A histidine sits among aliphatic and charged side chains on a helical surface of the target, an acylphosphatase from the Patescibacteria group. A nanobody against this protein was varied by successive swaps, each variant being compared with the running best. All structures and binding effects described here were predicted by computation rather than measured in a laboratory.

Target sequence: MSEKQSELHCIVTGRVQGVAYRNFVQAIAVDLSIKGFVANLPDGSVEVLAQGEYGVLKVFKNHLQKGPTEARVGTIYEEWREPSKEFERFTIL

Starting nanobody: EVQLVESGGGLVQPGGSLRLSCTTSTSLSSFILMGWYRQAPGKQRELVASITRRGITDYADSMKGRFTISRDNARNTVFLEMNNLTTEDTAVYYCNAGRLSPSRKLYEYWGQGTQVTVSS

Backbone model:
């Protein structure tokens, strides 16, 4: 069953900066052919914007909650959207 | 045509172990994601575990620590090792694979399922 492209926007809280979280997120995104970005925010959280099939993005979100070994992921604030512009790859900003 | 064939189901006592296999008719590398789902009588199908092309795994919270998904590219086979089984694990287990078209449309493929029954 094909799915239209979706966009997942997440703000990831917890101990998620300085623990290789962005590298972890990019590795998963590339492996799942997800496009978008991941960035550290000034308040210590991490922003993730991801475009792909809805089912694939659900798997991706589960990985965001786990994080790498050194991370302590708290609440993930998620919003599902329709893509308004296309990304060609998944970038660490 | 993509075909997924599950095997390894059966009857097992609580606390026991079972290994499921899913053999595909095409190279495993052609799928961006493969996984196992299960459906118990009267319940909705639920994800058990998934694995990416490069071996990154994910598990439903209730299966974490008891189940292990793995892949063997040479044999075009994905495995689910199930340990410490309980009656709550009784279900039909389905292999699933997803492939992206060049236009990034997801095509899903499903096996016919294999029954796992945990009973004393």
């Amino acid at each position: 069953m094909s799915e239209k492209q979706s966009e997942l926007h997440c703000i990831v809280t917890g101990r998620v900066q300085g623990v290789a979280y962005r590298n972890f997120v990019q590795a998963i995104a590339v492996d799942l052919s997800i496009k978008g970005f991941v960035a550290n925010l000034p308040d210590g959280s991490v922003e993730v914007l991801a475009q792909g099939e809805y089912g694939v993005l659900k798997v991706f979100k589960n990985h965001l909650q786990k994080g790498p070994t050194e991370a302590r992921v708290g609440t993930i604030y998620e919003e599902w959207r329709e893509p308004s512009k296309e990304f060609e790859r998944f970038t660490i900003l | 045509e993509v075909q997924l064939v599950e095997s390894g189901g059966g009857l097992v006592q609580p606390g026991g172990s079972l290994r499921l296999s899913c053999t595909t008719s095409t190279s495993l590398s052609s799928f961006i994601l493969m996984g196992w789902y299960r459906q118990a009588p009267g319940k909705q199908r639920e994800l058990v575990a998934s694995i990416t092309r490069r071996g990154i795994t994910d598990y439903a919270d209730s299966m974490k620590g008891r189940f292990t998904i793995s892949r063997d590219n040479a044999r075009n086979t994905v495995f689910l090792e199930m340990n410490n089984l309980t009656t709550e694990d009784t279900a039909v287990y389905y292999c699933n694979a997803g492939r992206l078209s060049p236009s990034r449309k997801l095509y899903e493929y499903w096996g016919q399922g294999t029954q796992v029954t945990v009973s004393s």

Residues are numbered sequentially along each chain, not by an antibody scheme.

## Variant 1: position 100

Leucine 100 in CDR3 was swapped to isoleucine. The starting nanobody had no reliable placement on the target, so its contacts were unknown. The swap was predicted to be harmful, and the placement stayed uncertain.

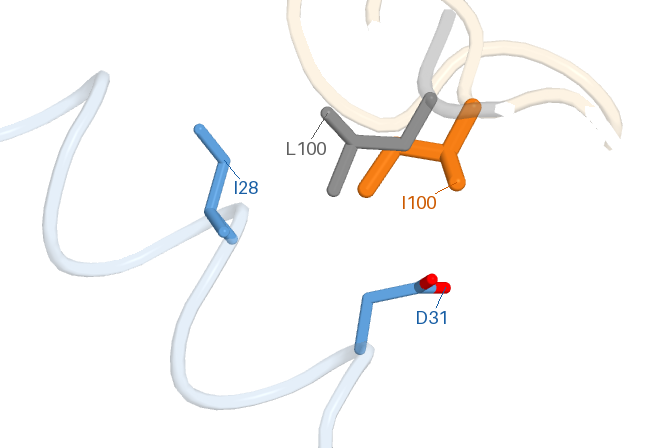
Leucine 100 (old, gray) to isoleucine (new, orange) near target Ile28 and Asp31 (blue), with the old binder laid onto the new pose. Dashes in these pictures mark polar contacts in a single prediction; the text goes by what most predictions agree on, which may be fewer bonds.

## Variant 2: position 103

Serine 103 to glycine removed a CDR3 side chain with no known partner. Predicted binding was weaker, and no dependable contacts emerged to explain why.

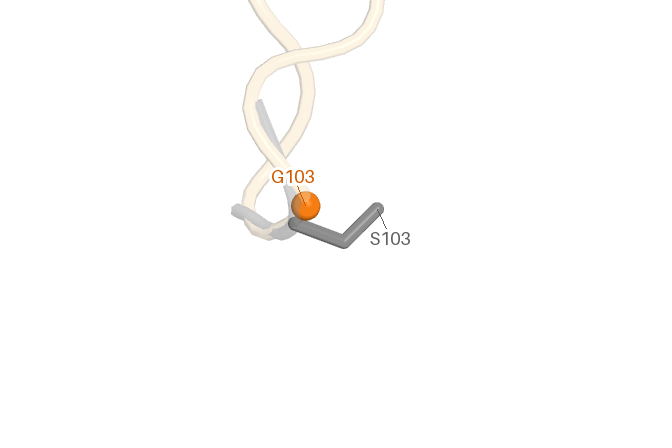
Serine 103 to glycine, with no target residue close enough to draw.

## Variant 3: positions 52, 56 and 59

Three swaps were combined in the still unplaced CDR2: threonine 52 to tyrosine, isoleucine 56 to phenylalanine and tyrosine 59 to glycine. The set was predicted to be harmful. The complex remained unresolved, and no single swap could be blamed.

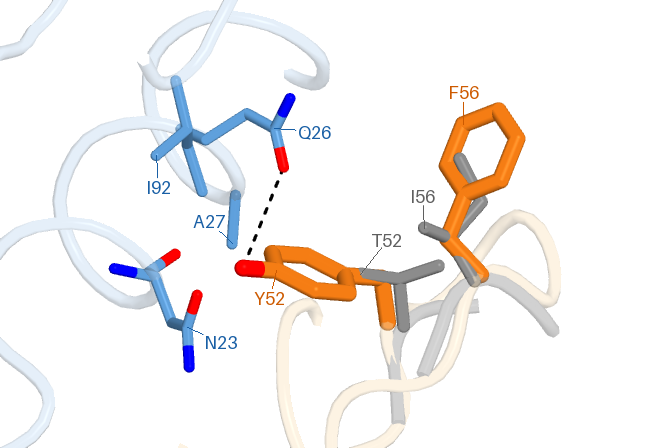
Threonine 52 to tyrosine and isoleucine 56 to phenylalanine, overlaid on the new pose near target Asn23, Gln26, Ala27 and Ile92.

## Variant 4: position 100

Leucine 100 to tyrosine added an aromatic ring to the starting CDR3. Modelled binding weakened, again without a trustworthy pose.

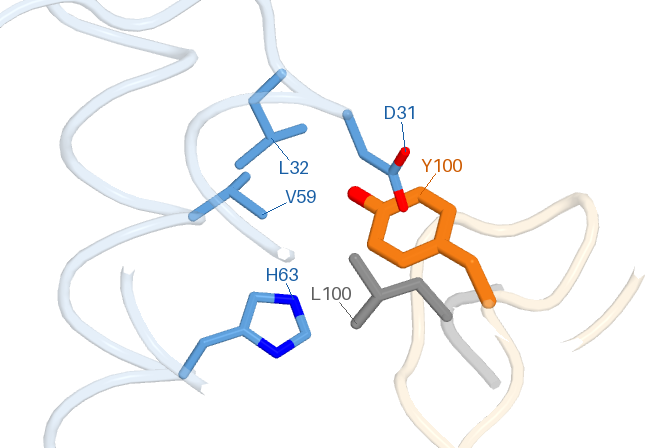
Leucine 100 to tyrosine, overlaid on the new pose near target Asp31, Leu32, Val59 and His63.

## Variant 5: position 32

Isoleucine 32 to glutamate put a negative charge at a CDR1 position whose partners were undetermined. This was predicted to be harmful, but the structure was too uncertain to suggest a cause.

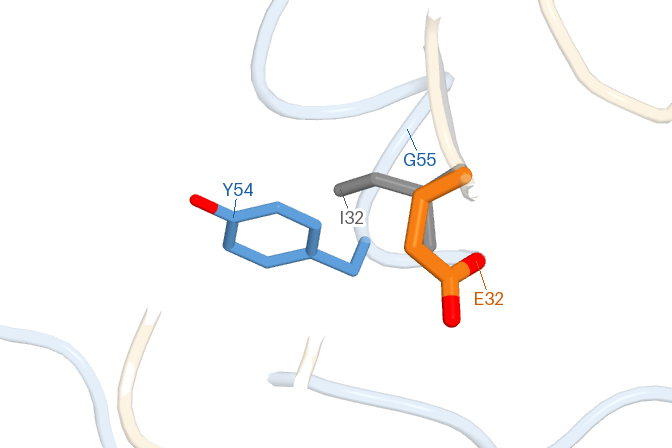
Isoleucine 32 to glutamate, overlaid on the new pose near target Tyr54 and Gly55.

## Variant 6: position 100

Leucine 100 to lysine introduced a positive charge into CDR3. Computed binding was weaker than for the start, and the contacts remained undefined.

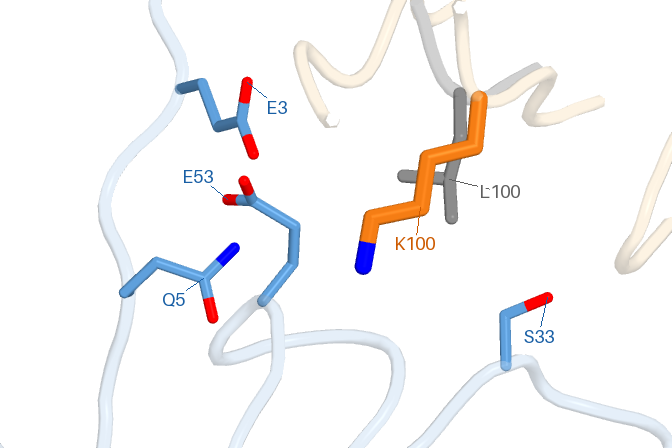
Leucine 100 to lysine near target Glu3, Gln5, Ser33 and Glu53.

## Variant 7: position 53

Arginine 53 to glutamine neutralized a CDR2 residue with no established contacts. The swap was predicted to be harmless but brought neither a gain nor a settled pose. The start remained the running best.

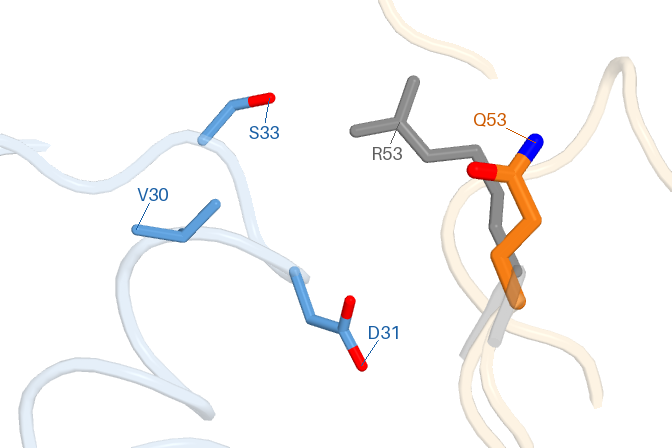
Arginine 53 to glutamine near target Val30, Asp31 and Ser33.

## Variant 8: position 58

Aspartate 58 in CDR2, also without assignable partners, was swapped to leucine. Predicted binding was far stronger, and this variant became the running best.

The nanobody now took a well-defined position, with Leu58 resting against Asn62 and His63 on a target helix. Leucine probably suited this spot because it can cover those side chains without the cost of stripping water from a carboxylate.

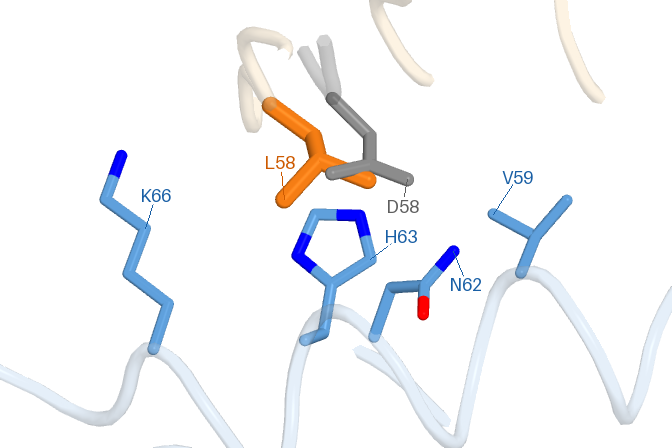
Aspartate 58 to leucine near target Val59, Asn62, His63 and Lys66.

## Variant 9: position 58

Leucine 58 to serine shortened the side chain lying against target Asn62 and His63. The swap was predicted to be very harmful, and the defined pose was lost. Because serine is also uncharged, leucine's advantage likely came from its nonpolar bulk and not merely from removing the aspartate.

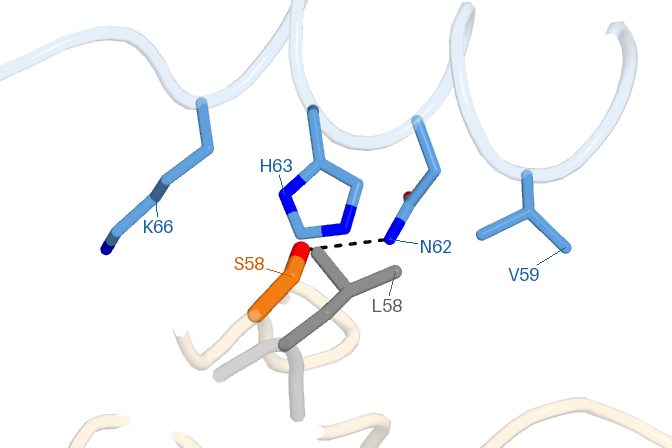
Leucine 58 to serine near target Val59, Asn62, His63 and Lys66.

## Variant 10: positions 34, 53 and 103

This variant combined methionine 34 to valine, arginine 53 to lysine and serine 103 to arginine. Met34 in CDR1 had no consistent target partner, Arg53 grazed target Asp31 and Ser33, and Ser103 shared a backbone-to-backbone hydrogen bond with target Glu3. Together the swaps were predicted to be helpful, and all three were carried forward.

Val34 still made no steady contact, and Lys53 grazed only Asp31. Arg103 kept the bond to Glu3 and added one to the backbone of target Met1. Nanobody Arg104 also no longer lay near the like charge of target Lys35. The added bond and reduced repulsion may both have contributed, but no swap was tested alone.

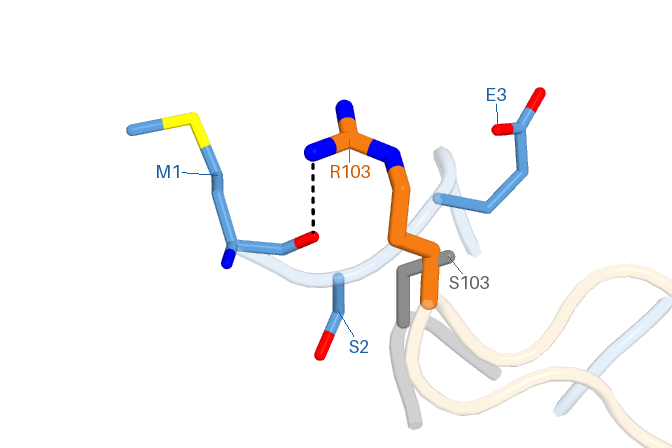
Serine 103 to arginine near target Met1, Ser2 and Glu3.

## Variant 11: position 54

Arginine 54 to tyrosine replaced a CDR2 side chain that lay against target Asp31 and formed a salt bridge with it. Predicted binding was far weaker. The nanobody could no longer be placed reliably, suggesting that a neutral ring could not replace the charge pair.

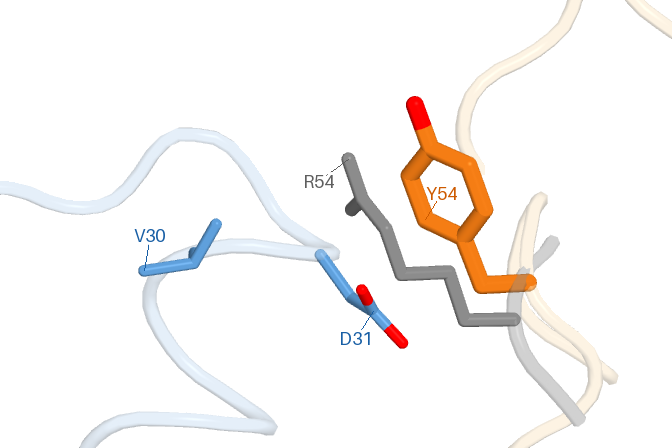
Arginine 54 to tyrosine near target Val30 and Asp31.

## Variant 12: position 54

Arginine 54 to lysine offered target Asp31 a different positive partner. The swap was predicted to be harmful. Lys54 lay against Asp31 and made a backbone hydrogen bond to it, but the salt bridge was gone. Charge alone seemed insufficient, perhaps because the bridge needed arginine's longer reach and forked guanidinium group.

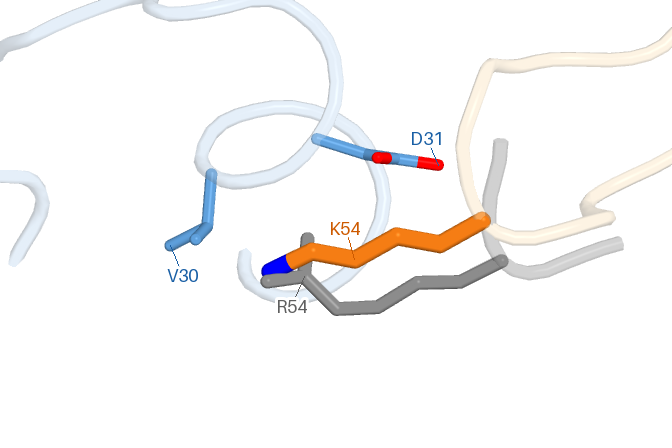
Arginine 54 to lysine near target Val30 and Asp31.

## Variant 13: position 53

Lysine 53 to glutamate reversed the charge of a residue that just brushed target Asp31. Modelled binding was weaker. Glu53 had no lasting contact, and nanobody Leu58 lost its packing against target Lys66. Repulsion from Asp31 may have shifted CDR2, which would fit the neutral glutamine being harmless earlier, although that was in a design of uncertain pose.

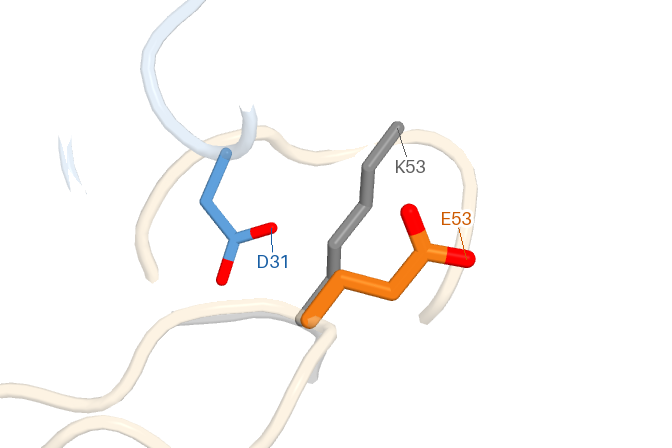
Lysine 53 to glutamate near target Asp31.

## Variant 14: position 100

Leucine 100 to tyrosine was repeated on the running best, where Leu100 lightly contacted target Leu32, Ser33, Glu53 and Val56. It was predicted to be very harmful, and the pose became uncertain. The ring may have been too large for this space. Isoleucine and lysine had also fared poorly in the starting design, hinting that both leucine's shape and its nonpolar character mattered.

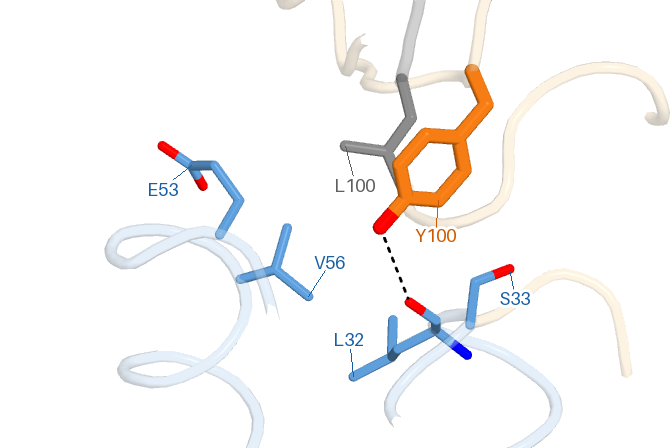
Leucine 100 to tyrosine near target Leu32, Ser33, Glu53 and Val56.

## Variant 15: position 50

Serine 50 to arginine lengthened a CDR2 side chain that scarcely reached target His63. Predicted binding was stronger, making this the running best.

Arg50 lay against target Val59, presumably through its aliphatic stem. Elsewhere, nanobody Ile32 gained packing with target Leu32, while Arg54 gained packing with target Ala27 and a backbone hydrogen bond to Asp31. Arg50 formed no salt bridge, so the benefit probably reflected a closer overall fit.

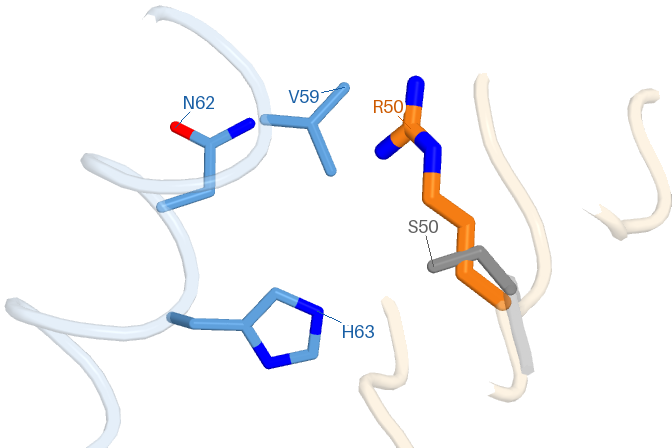
Serine 50 to arginine near target Val59, Asn62 and His63.

## Variant 16: positions 50, 53 and 54

Arginine 50 to serine, lysine 53 to glycine and arginine 54 to lysine were made together. Arg50 had covered target Val59, Lys53 had grazed Asp31, and Arg54 had contacted Ala27 and bonded to Asp31. The combination was predicted to be very harmful.

Ser50 and Gly53 only brushed Val59 and Asp31, respectively. Lys54 kept its packing and backbone hydrogen bond with Asp31 but lost the salt bridge and the Ala27 contact. Nanobody Leu33 replaced Ile32 against target Leu32, and Leu100 lost its packing with target Glu53. The result agreed with the single swaps at positions 50 and 54, while glycine's share could not be separated.

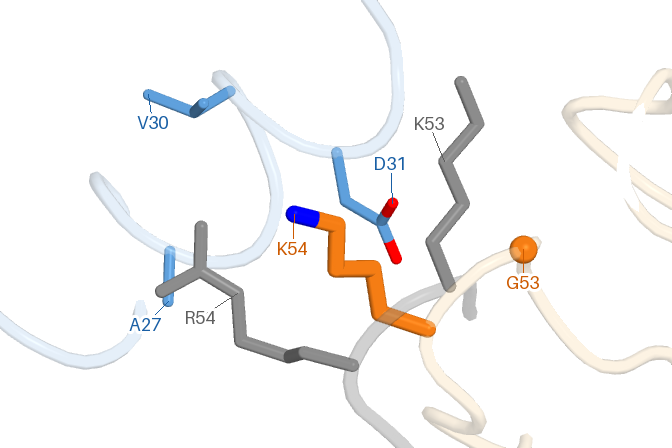
Arginine 54 to lysine and lysine 53 to glycine near target Ala27, Val30 and Asp31.

## The resulting design and the target's preferences

Variant 15 was the best overall, with predicted binding far stronger than the start's and a confidently modelled interface. It carried methionine 34 to valine, serine 50 to arginine, arginine 53 to lysine, aspartate 58 to leucine and serine 103 to arginine.

Final nanobody: EVQLVESGGGLVQPGGSLRLSCTTSTSLSSFILVGWYRQAPGKQRELVARITKRGITLYADSMKGRFTISRDNARNTVFLEMNNLTTEDTAVYYCNAGRLSPRRKLYEYWGQGTQVTVSS

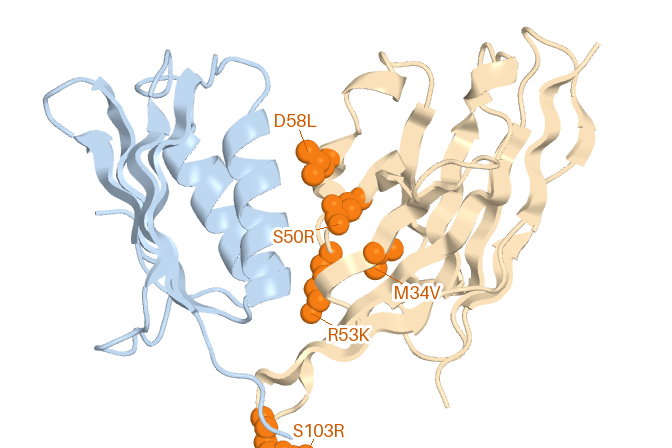
The final complex, with the target pale blue, the nanobody pale orange and side chains that differ from the start as orange spheres.

Several modelled contacts supported this interface without being tested individually. Nanobody Leu33 lay against target Val59 and Ile56 against Ala27 and Ile28, while Thr52 hydrogen-bonded to Asp31 and the Thr57 backbone to Lys66. In CDR3, Arg104 bonded to target Gln5 and Ser33, Lys105 lay against Glu3, and Leu106 covered Glu53 and Val56.

Above all, the predictions favored two CDR2 anchors: leucine at 58 against target Asn62, His63 and Lys66, and arginine at 54 paired with target Asp31. Around these, they favored a long arginine at 50 over target Val59, a nonpolar isoleucine at 32 against target Leu32 and Val56, and leucine at 100 beside target Glu53. They disfavored small polar or acidic side chains at 58, glutamate at 32 or 53, tyrosine or even lysine at 54, and isoleucine, lysine or tyrosine at 100.